User: How can a nanobody grip a site where exposed greasy side chains lie among charges and backbone groups that need hydrogen-bond partners? The target is the small ribosomal subunit protein bS6, from candidate phyla bacteria.

Target: MREYEAMFIFHPELTEEKLEENVKAVEKIIQDNAKGRLNTEVLGKKTLAYPIRKVNEGYYVNYDFDAPPVAIDKIKAALKHSDNILRFIIFAKDSKK

Starting nanobody: QWQLVESGGGLVQAGGSLRLSCTASGFTISEYPTGWYRQTAGNEREWVAFIISETEIQYADSVKGRFTISRDNAKNTVYLQMNSLKPEDTAVYYCAAVSARLNEVLHWGQGTPVTVSS

Folding the sequences together gives this model.
């Protein structure tokens, strides 16, 4: 088990109800594959420094979780086709970068 | 300490060209999405051009085909080549380094003014 963080940016046009559904869907994907600790922090809507898919803002959500390293590729694969996620990055917390 | 220093601004006639430079110190510029914003009086800063990675560069629609962003890693410097300049390109141009993780500006330069006369 390693400690990971993931920063997700969700589409800005989501309603509050749809945002919550998408945030929870990502939680379920992480929990189903990692089966460990998970803490979710909704950071709110922020302006992007540069656009992603022609949008200039998004909802930022941080997931702090424990996972075996083999689960990371499965989590990424499960999220590959989500239209409501503008971008996500997963990184190990003990990374020097 | 992180610093970004812009240079190359000035007065130029419409149709002319300028090359802006942005030199970084305290960090390695190639490790971050880096690019340019501009700001006219009374308005918010607007993005202009960014190098997101070695293979991904984006331009605002208003500058596509006229401006070219490039980077010299050995000099820790990002450039903005501005061709076919128009009076509406008149602005203070700012260099910015961006967190790839957050898509947020981490550090701004001080700005270099560009005036395009008709």
């Amino acid at each position: 088990m390693r400690e990971y963080e993931a920063m997700f940016i969700f589409h800005p046009e989501l309603t509050e109800e749809k945002l919550e559904e998408n945030v929870k869907a990502v939680e379920k994907i992480i929990q189903d594959n990692a089966k460990g600790r998970l803490n979710t922090e909704v950071l709110g809507k922020k302006t992007l420094a540069y656009p992603i898919r022609k949008v200039n803002e998004g909802y930022y959500v941080n997931y702090d979780f424990d996972a075996p390293p083999v689960a990371i590729d499965k989590i990424k694969a499960a999220l590959k086709h989500s239209d409501n996620i503008l971008r996500f990055i997963i990184f190990a917390k003990d990374s020097k970068k | 300490q992180w610093q970004l220093v812009e240079s190359g601004g000035g007065l130029v006639q419409a149709g002319g060209s300028l090359r802006l430079s942005c030199t970084a110190s305290g960090f390695t510029i190639s490790e971050y999405p880096t690019g340019w914003y501009r700001q006219t009086a009374g308005n918010e800063r607007e993005w202009v051009a960014f190098i997101i990675s070695e293979t991904e560069i984006q331009y605002a629609d208003s500058v596509k085909g006229r401006f070219t962003i490039s980077r010299d890693n050995a000099k820790n410097t990002v450039y903005l080549q501005m061709n076919s300049l128009k009076p509406e390109d008149t602005a203070v141009y700012y260099c910015a380094a961006v967190s790839a993780r957050l898509n947020e500006v981490l550090h701004w330069g001080q700005g270099t003014p560009v005036t395009v006369s008709s």

Reply: It has to cover nonpolar surface while compensating polar groups for the water they lose. At the start, the binder's CDR3 meets the target's strands and an adjoining loop, while CDR1, CDR2 and framework residues gather around that loop's A49, Y50 and P51. Numbering runs sequentially along each chain, not by an antibody scheme. All structures and binding effects here are inferred by computation, not observed.

User: Binder V105, in CDR3, only grazes target A49. What does V105Y do?

Reply: It gives a poorer predicted binder. The variant cannot be placed reliably on the target, so contacts offer no explanation.

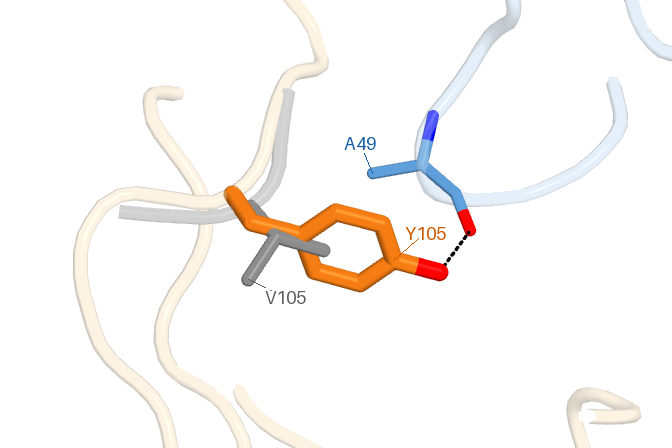
V105Y beside target A49, with the old side chain gray, the new one orange and the target blue. In every panel, a dashed line is a polar contact in that particular model; some don't hold up in repeat predictions, and the text doesn't count them.

User: In CDR2, binder I52 rests against target Y50. How about I52W?

Reply: This too is a poorer predicted binder than the start. Its pose is uncertain, so crowding by the large indole ring is only a guess.

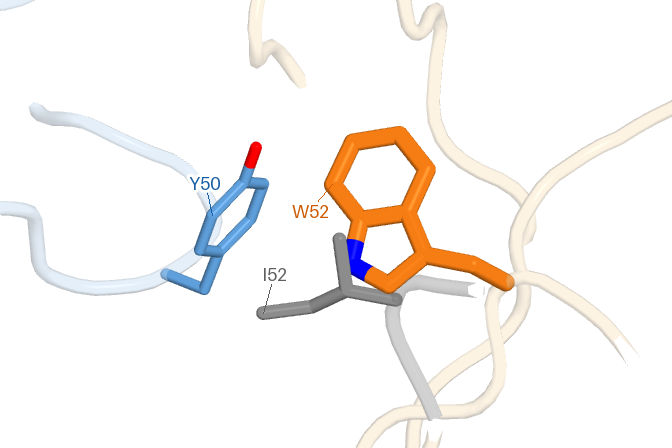
I52W with target Y50.

User: And V105I, at that marginal contact with target A49?

Reply: Predicted binding is about the same. Isoleucine does pack against A49, but the extra contact apparently adds little, and valine stays.

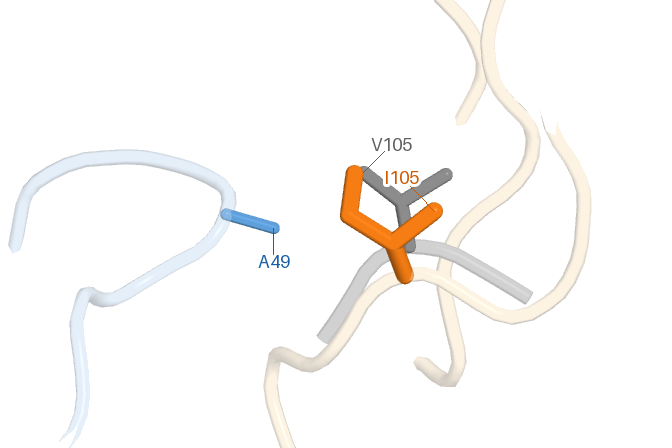
V105I with target A49.

User: What if the same valine takes a charge, as V105K?

Reply: The result is a poorer predicted binder, with no dependable pose. This position may prefer a compact, branched hydrocarbon to either lysine or tyrosine.

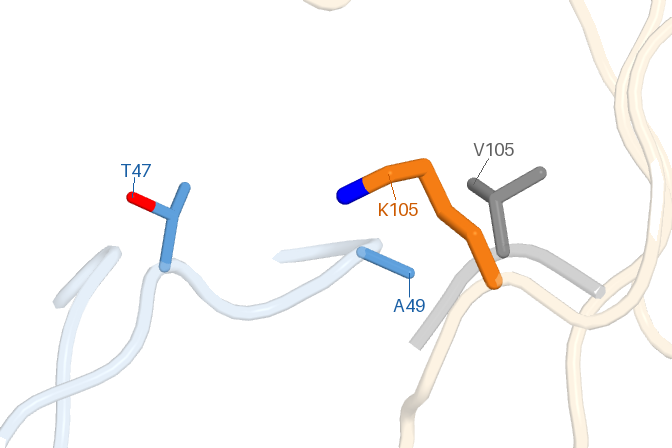
V105K with target T47 and A49.

User: Binder E104, in CDR3, forms a salt bridge with target K46. What happens with E104Q?

Reply: It makes a better predicted binder and becomes the best design so far. Glutamine trades the salt bridge for hydrogen bonds to target Y60 and the backbone of T47. An amide can donate as well as accept hydrogen bonds, which probably suits these partners better than a carboxylate does.

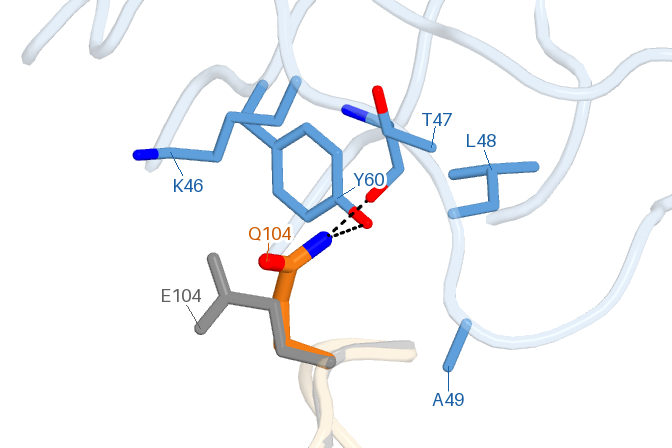
E104Q with target K46, T47 and Y60.

User: In that design, CDR3 residue R101 lies against target F91, and its backbone bonds to target R87. What about R101I?

Reply: This variant is a better predicted binder, so R101I joins E104Q. Isoleucine keeps both contacts and adds target I89. A branched hydrocarbon plausibly matches this nonpolar strand surface better than a flexible, charged arginine.

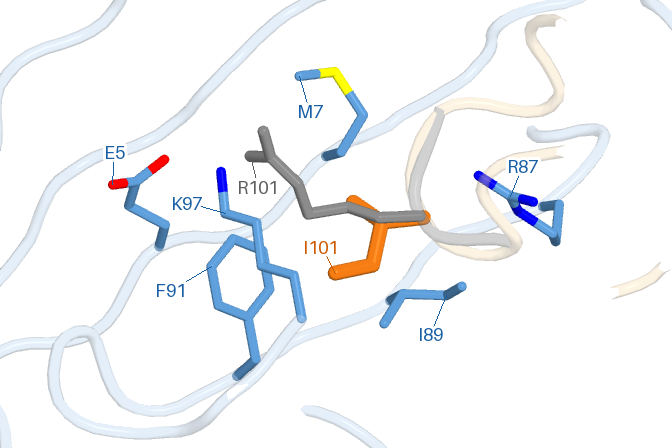
R101I with target R87, I89 and F91.

User: Binder Q104 bonds to target T47 and Y60. With I101 present, what does the reversal Q104E do?

Reply: Reverting yields a poorer predicted binder. Glutamate loses both hydrogen bonds and merely brushes target K46 and A49, without restoring the salt bridge. That supports the case for the amide, which stays.

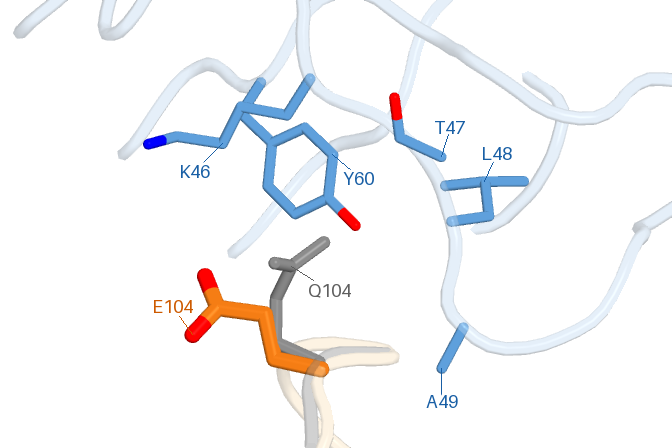
Q104E with target K46, T47, A49 and Y60.

User: CDR3 residue N103 touches target L48 and Y50, hydrogen-bonds to the backbone of A49 and Y50, and pairs its own backbone with A49. How does N103M fare?

Reply: It is a far poorer predicted binder. Methionine keeps the backbone pairing and the packing, and even reaches target I9, I52 and R87. However, the side-chain hydrogen bonds vanish, probably leaving the target loop's backbone covered but unsatisfied.

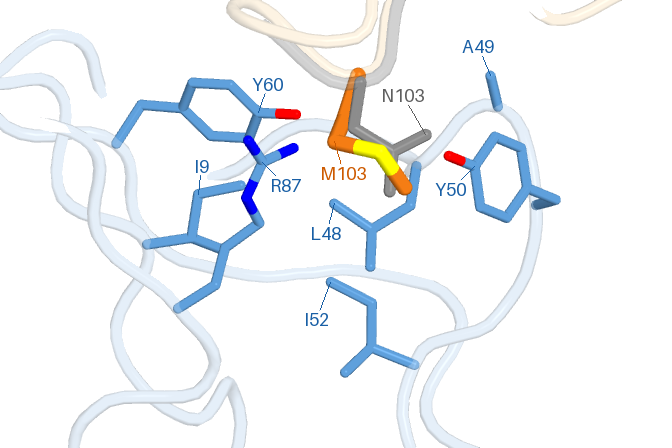
N103M with target I9, L48, A49, Y50, I52 and R87.

User: Binder I101 contacts target I89 and F91, with a backbone bond to R87. What comes of I101Y?

Reply: It is a comparable predicted binder, so isoleucine remains. Tyrosine retains those contacts, packs against target A6 and M7, and hydrogen-bonds to N62 and the M7 backbone. Meanwhile binder L102 loses its contact with M7, which may offset the gains.

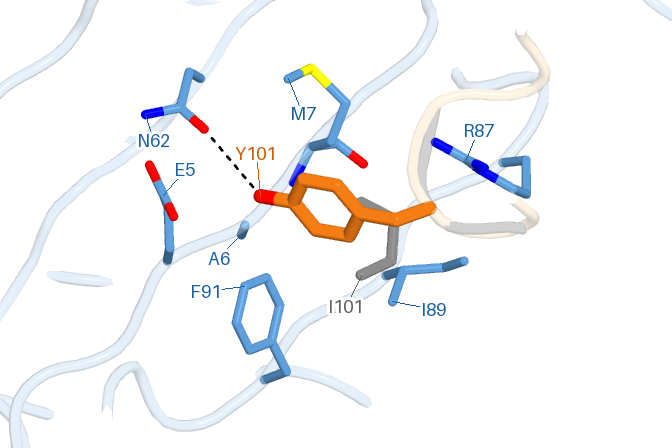
I101Y with target A6, M7, N62, I89 and F91.

User: And I101L, on the same I89 and F91 patch of the target?

Reply: Leucine makes a poorer predicted binder. It touches the same residues, so the contacts don't explain the drop, though its different branching could alter the fit.

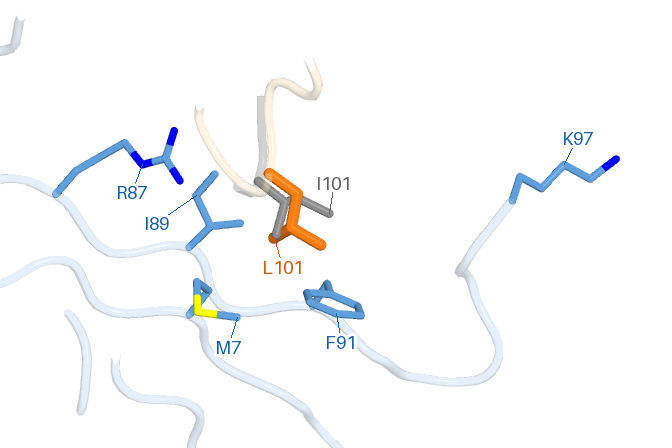
I101L with target R87, I89 and F91.

User: What about an acid on that patch, I101E?

Reply: That is a much poorer predicted binder. Glutamate forms a salt bridge with target K96, and binder Q104 gains packing against target Y60, but position 101 gives up I89, F91 and the backbone bond to R87. An ion pair seems a weak substitute for those.

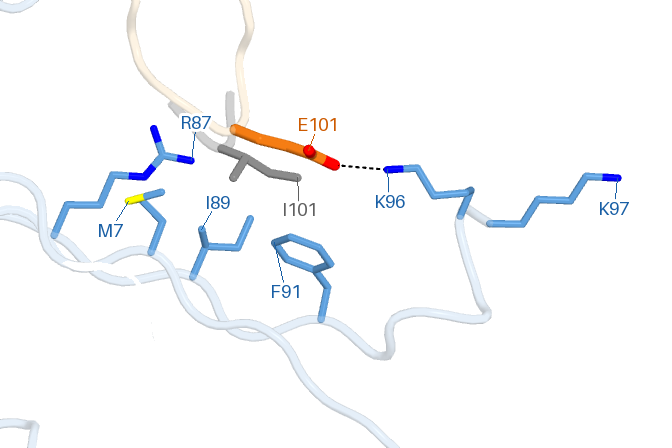
I101E with target R87, I89, F91 and K96.

User: Back at binder N103, which bonds to the backbone of target A49 and Y50, what does N103W do?

Reply: It produces a far poorer predicted binder. Tryptophan adds target I9, I52 and R87 and still bonds to the Y50 backbone, but loses the side-chain bond to A49. Binder P33, F50 and V98 all lose contact with target Y50, although binder Q58 gains it. The bulky ring likely disrupts the cluster around that tyrosine.

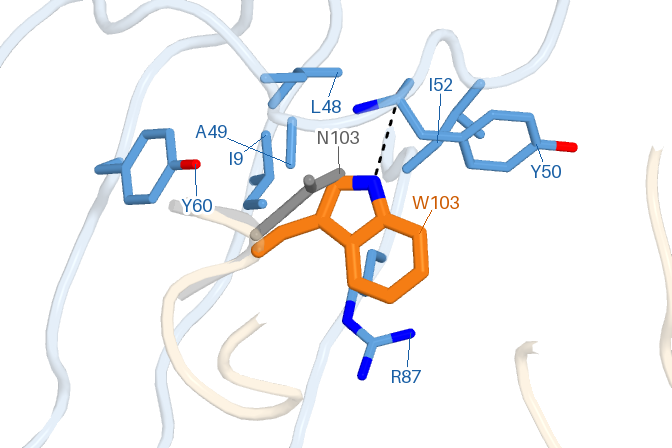
N103W with target I9, A49, Y50, I52 and R87.

User: And a small polar replacement for that asparagine, N103S?

Reply: Serine gives a poorer predicted binder, though less drastically. It keeps the backbone pairing with target A49 and bonds to R87, but loses asparagine's other loop contacts, and binder P33 and V98 come away from target Y50. Asparagine seems to combine the reach and polarity this loop needs.

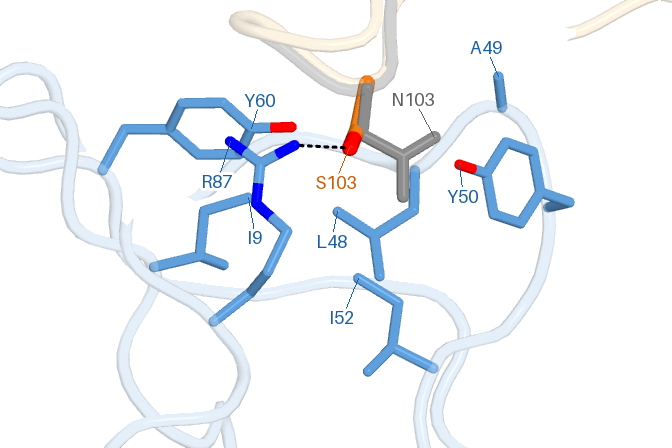
N103S with target A49, Y50 and R87.

User: CDR3 residue L102 leans on target M7, and its backbone bonds to target Y60. What happens with L102E?

Reply: The variant is a better predicted binder, making E104Q+R101I+L102E the best design so far. Glutamate keeps the backbone bond and loses M7, so the contacts don't account for the gain. Longer-range attraction to target R87 is one possibility, but no salt bridge appears.

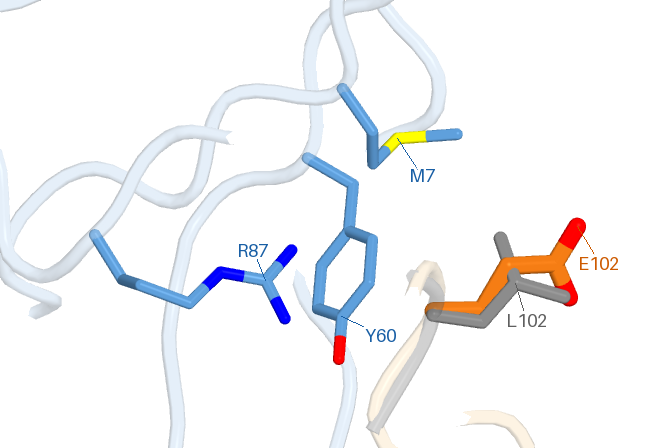
L102E with target M7, Y60 and R87.

User: Binder I101 now touches target F91 and keeps its backbone bond to R87. How does I101A compare?

Reply: It is a much poorer predicted binder. Alanine preserves the bond and touches target I89, but no longer meets F91. Being nonpolar is apparently insufficient without enough bulk to cover the patch.

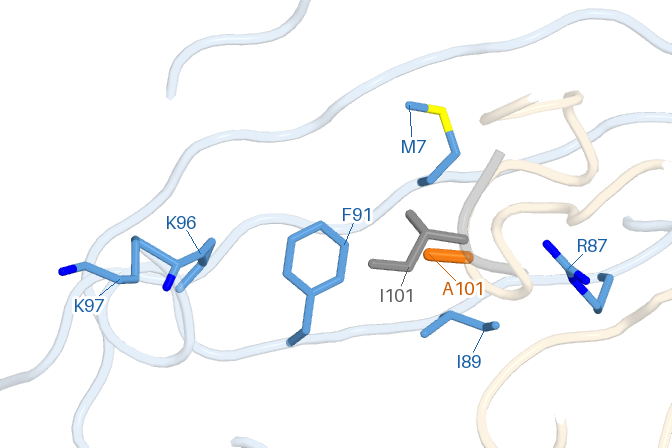
I101A with target R87, I89 and F91.

User: Binder Q58, in CDR2, hardly reaches target P51. What about Q58L?

Reply: Leucine makes a better predicted binder and is carried forward. It packs against both target Y50 and P51, probably extending the nonpolar cradle around their rings.

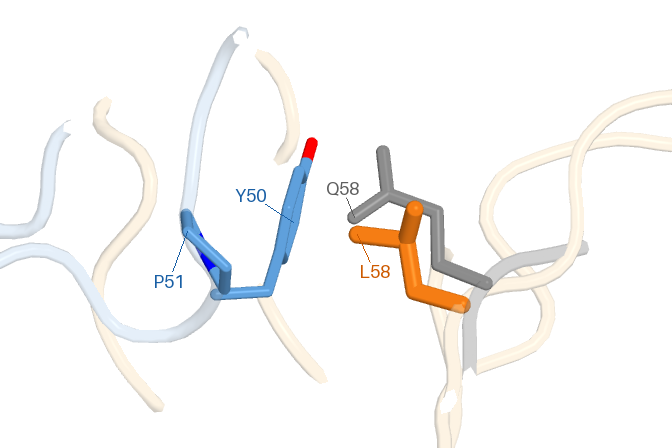
Q58L with target Y50 and P51.

User: Binder Q104 still bonds to target Y60 and the T47 backbone. What does Q104H do?

Reply: A far poorer predicted binder results. Histidine makes neither bond and only skims target A49. Binder N103 also loses a backbone bond to target Y60, while binder I101 picks up target M7. The rigid ring presumably cannot put its polar atoms where glutamine does.

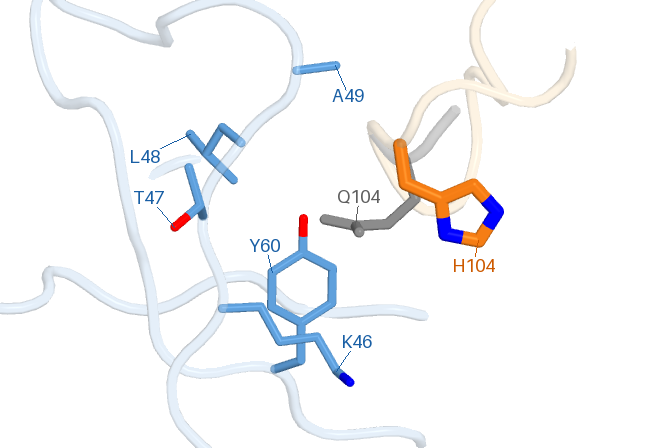
Q104H with target T47, A49 and Y60.

User: Binder I52 still sits against target Y50. How does I52F fare?

Reply: It is a poorer predicted binder than the best design so far. Phenylalanine still contacts Y50, but binder P33 and L58 no longer do. A larger ring may disturb this shared packing, which would also fit the tryptophan result.

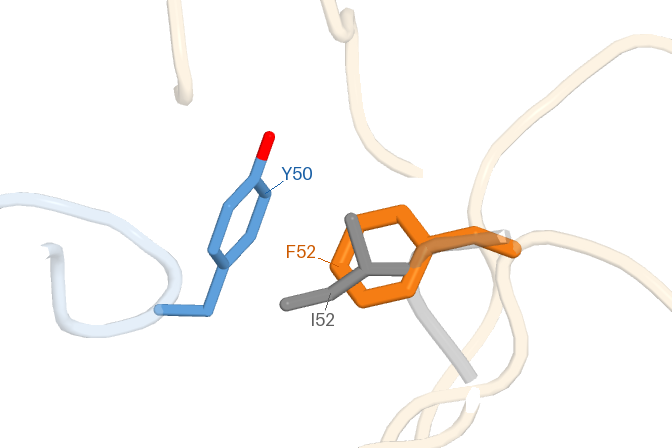
I52F with target Y50.

User: Which design comes out best overall?

Reply: The one carrying Q58L+R101I+L102E+E104Q. It is a far better predicted binder than the start, and its interface is modelled with confidence.

Final nanobody: QWQLVESGGGLVQAGGSLRLSCTASGFTISEYPTGWYRQTAGNEREWVAFIISETEILYADSVKGRFTISRDNAKNTVYLQMNSLKPEDTAVYYCAAVSAIENQVLHWGQGTPVTVSS

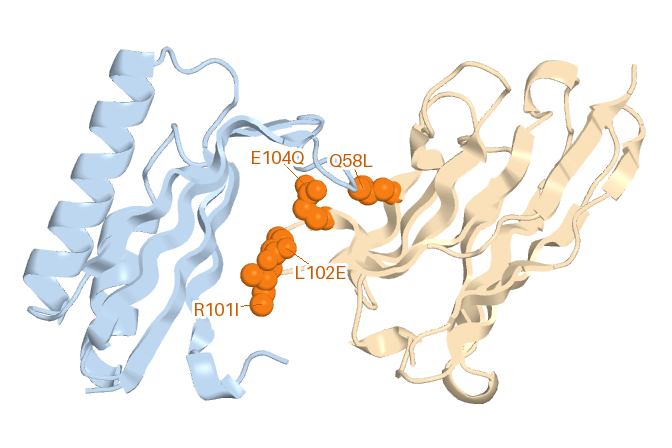
The final complex, with the target pale blue, the binder pale orange and the side chains that differ from the start as orange spheres.

User: So what does this target want from a binder?

Reply: The predictions favor a CDR3 that satisfies the target's backbone with amides: binder N103 for target A49 and Y50, and binder Q104 for target T47, along with Y60. The CDR3 backbone itself bonds to target R87 and Y60. Binder position 101 does best with a substantial, suitably shaped hydrophobic group against target F91, either isoleucine or tyrosine. At 102, glutamate is favored over leucine for unclear reasons.

Around target Y50 and P51, they favor a shared nonpolar cradle of binder P33, W47, F50, I52, L58 and V98, with binder Y37 bonding to the target's A49 backbone.

On the binder, they argue against aromatics at 52, tyrosine or lysine at 105, alanine, leucine or a charge at 101, and replacing either amide. Touching more of the target does not improve predicted binding when it costs those hydrogen bonds or the shared grip on Y50.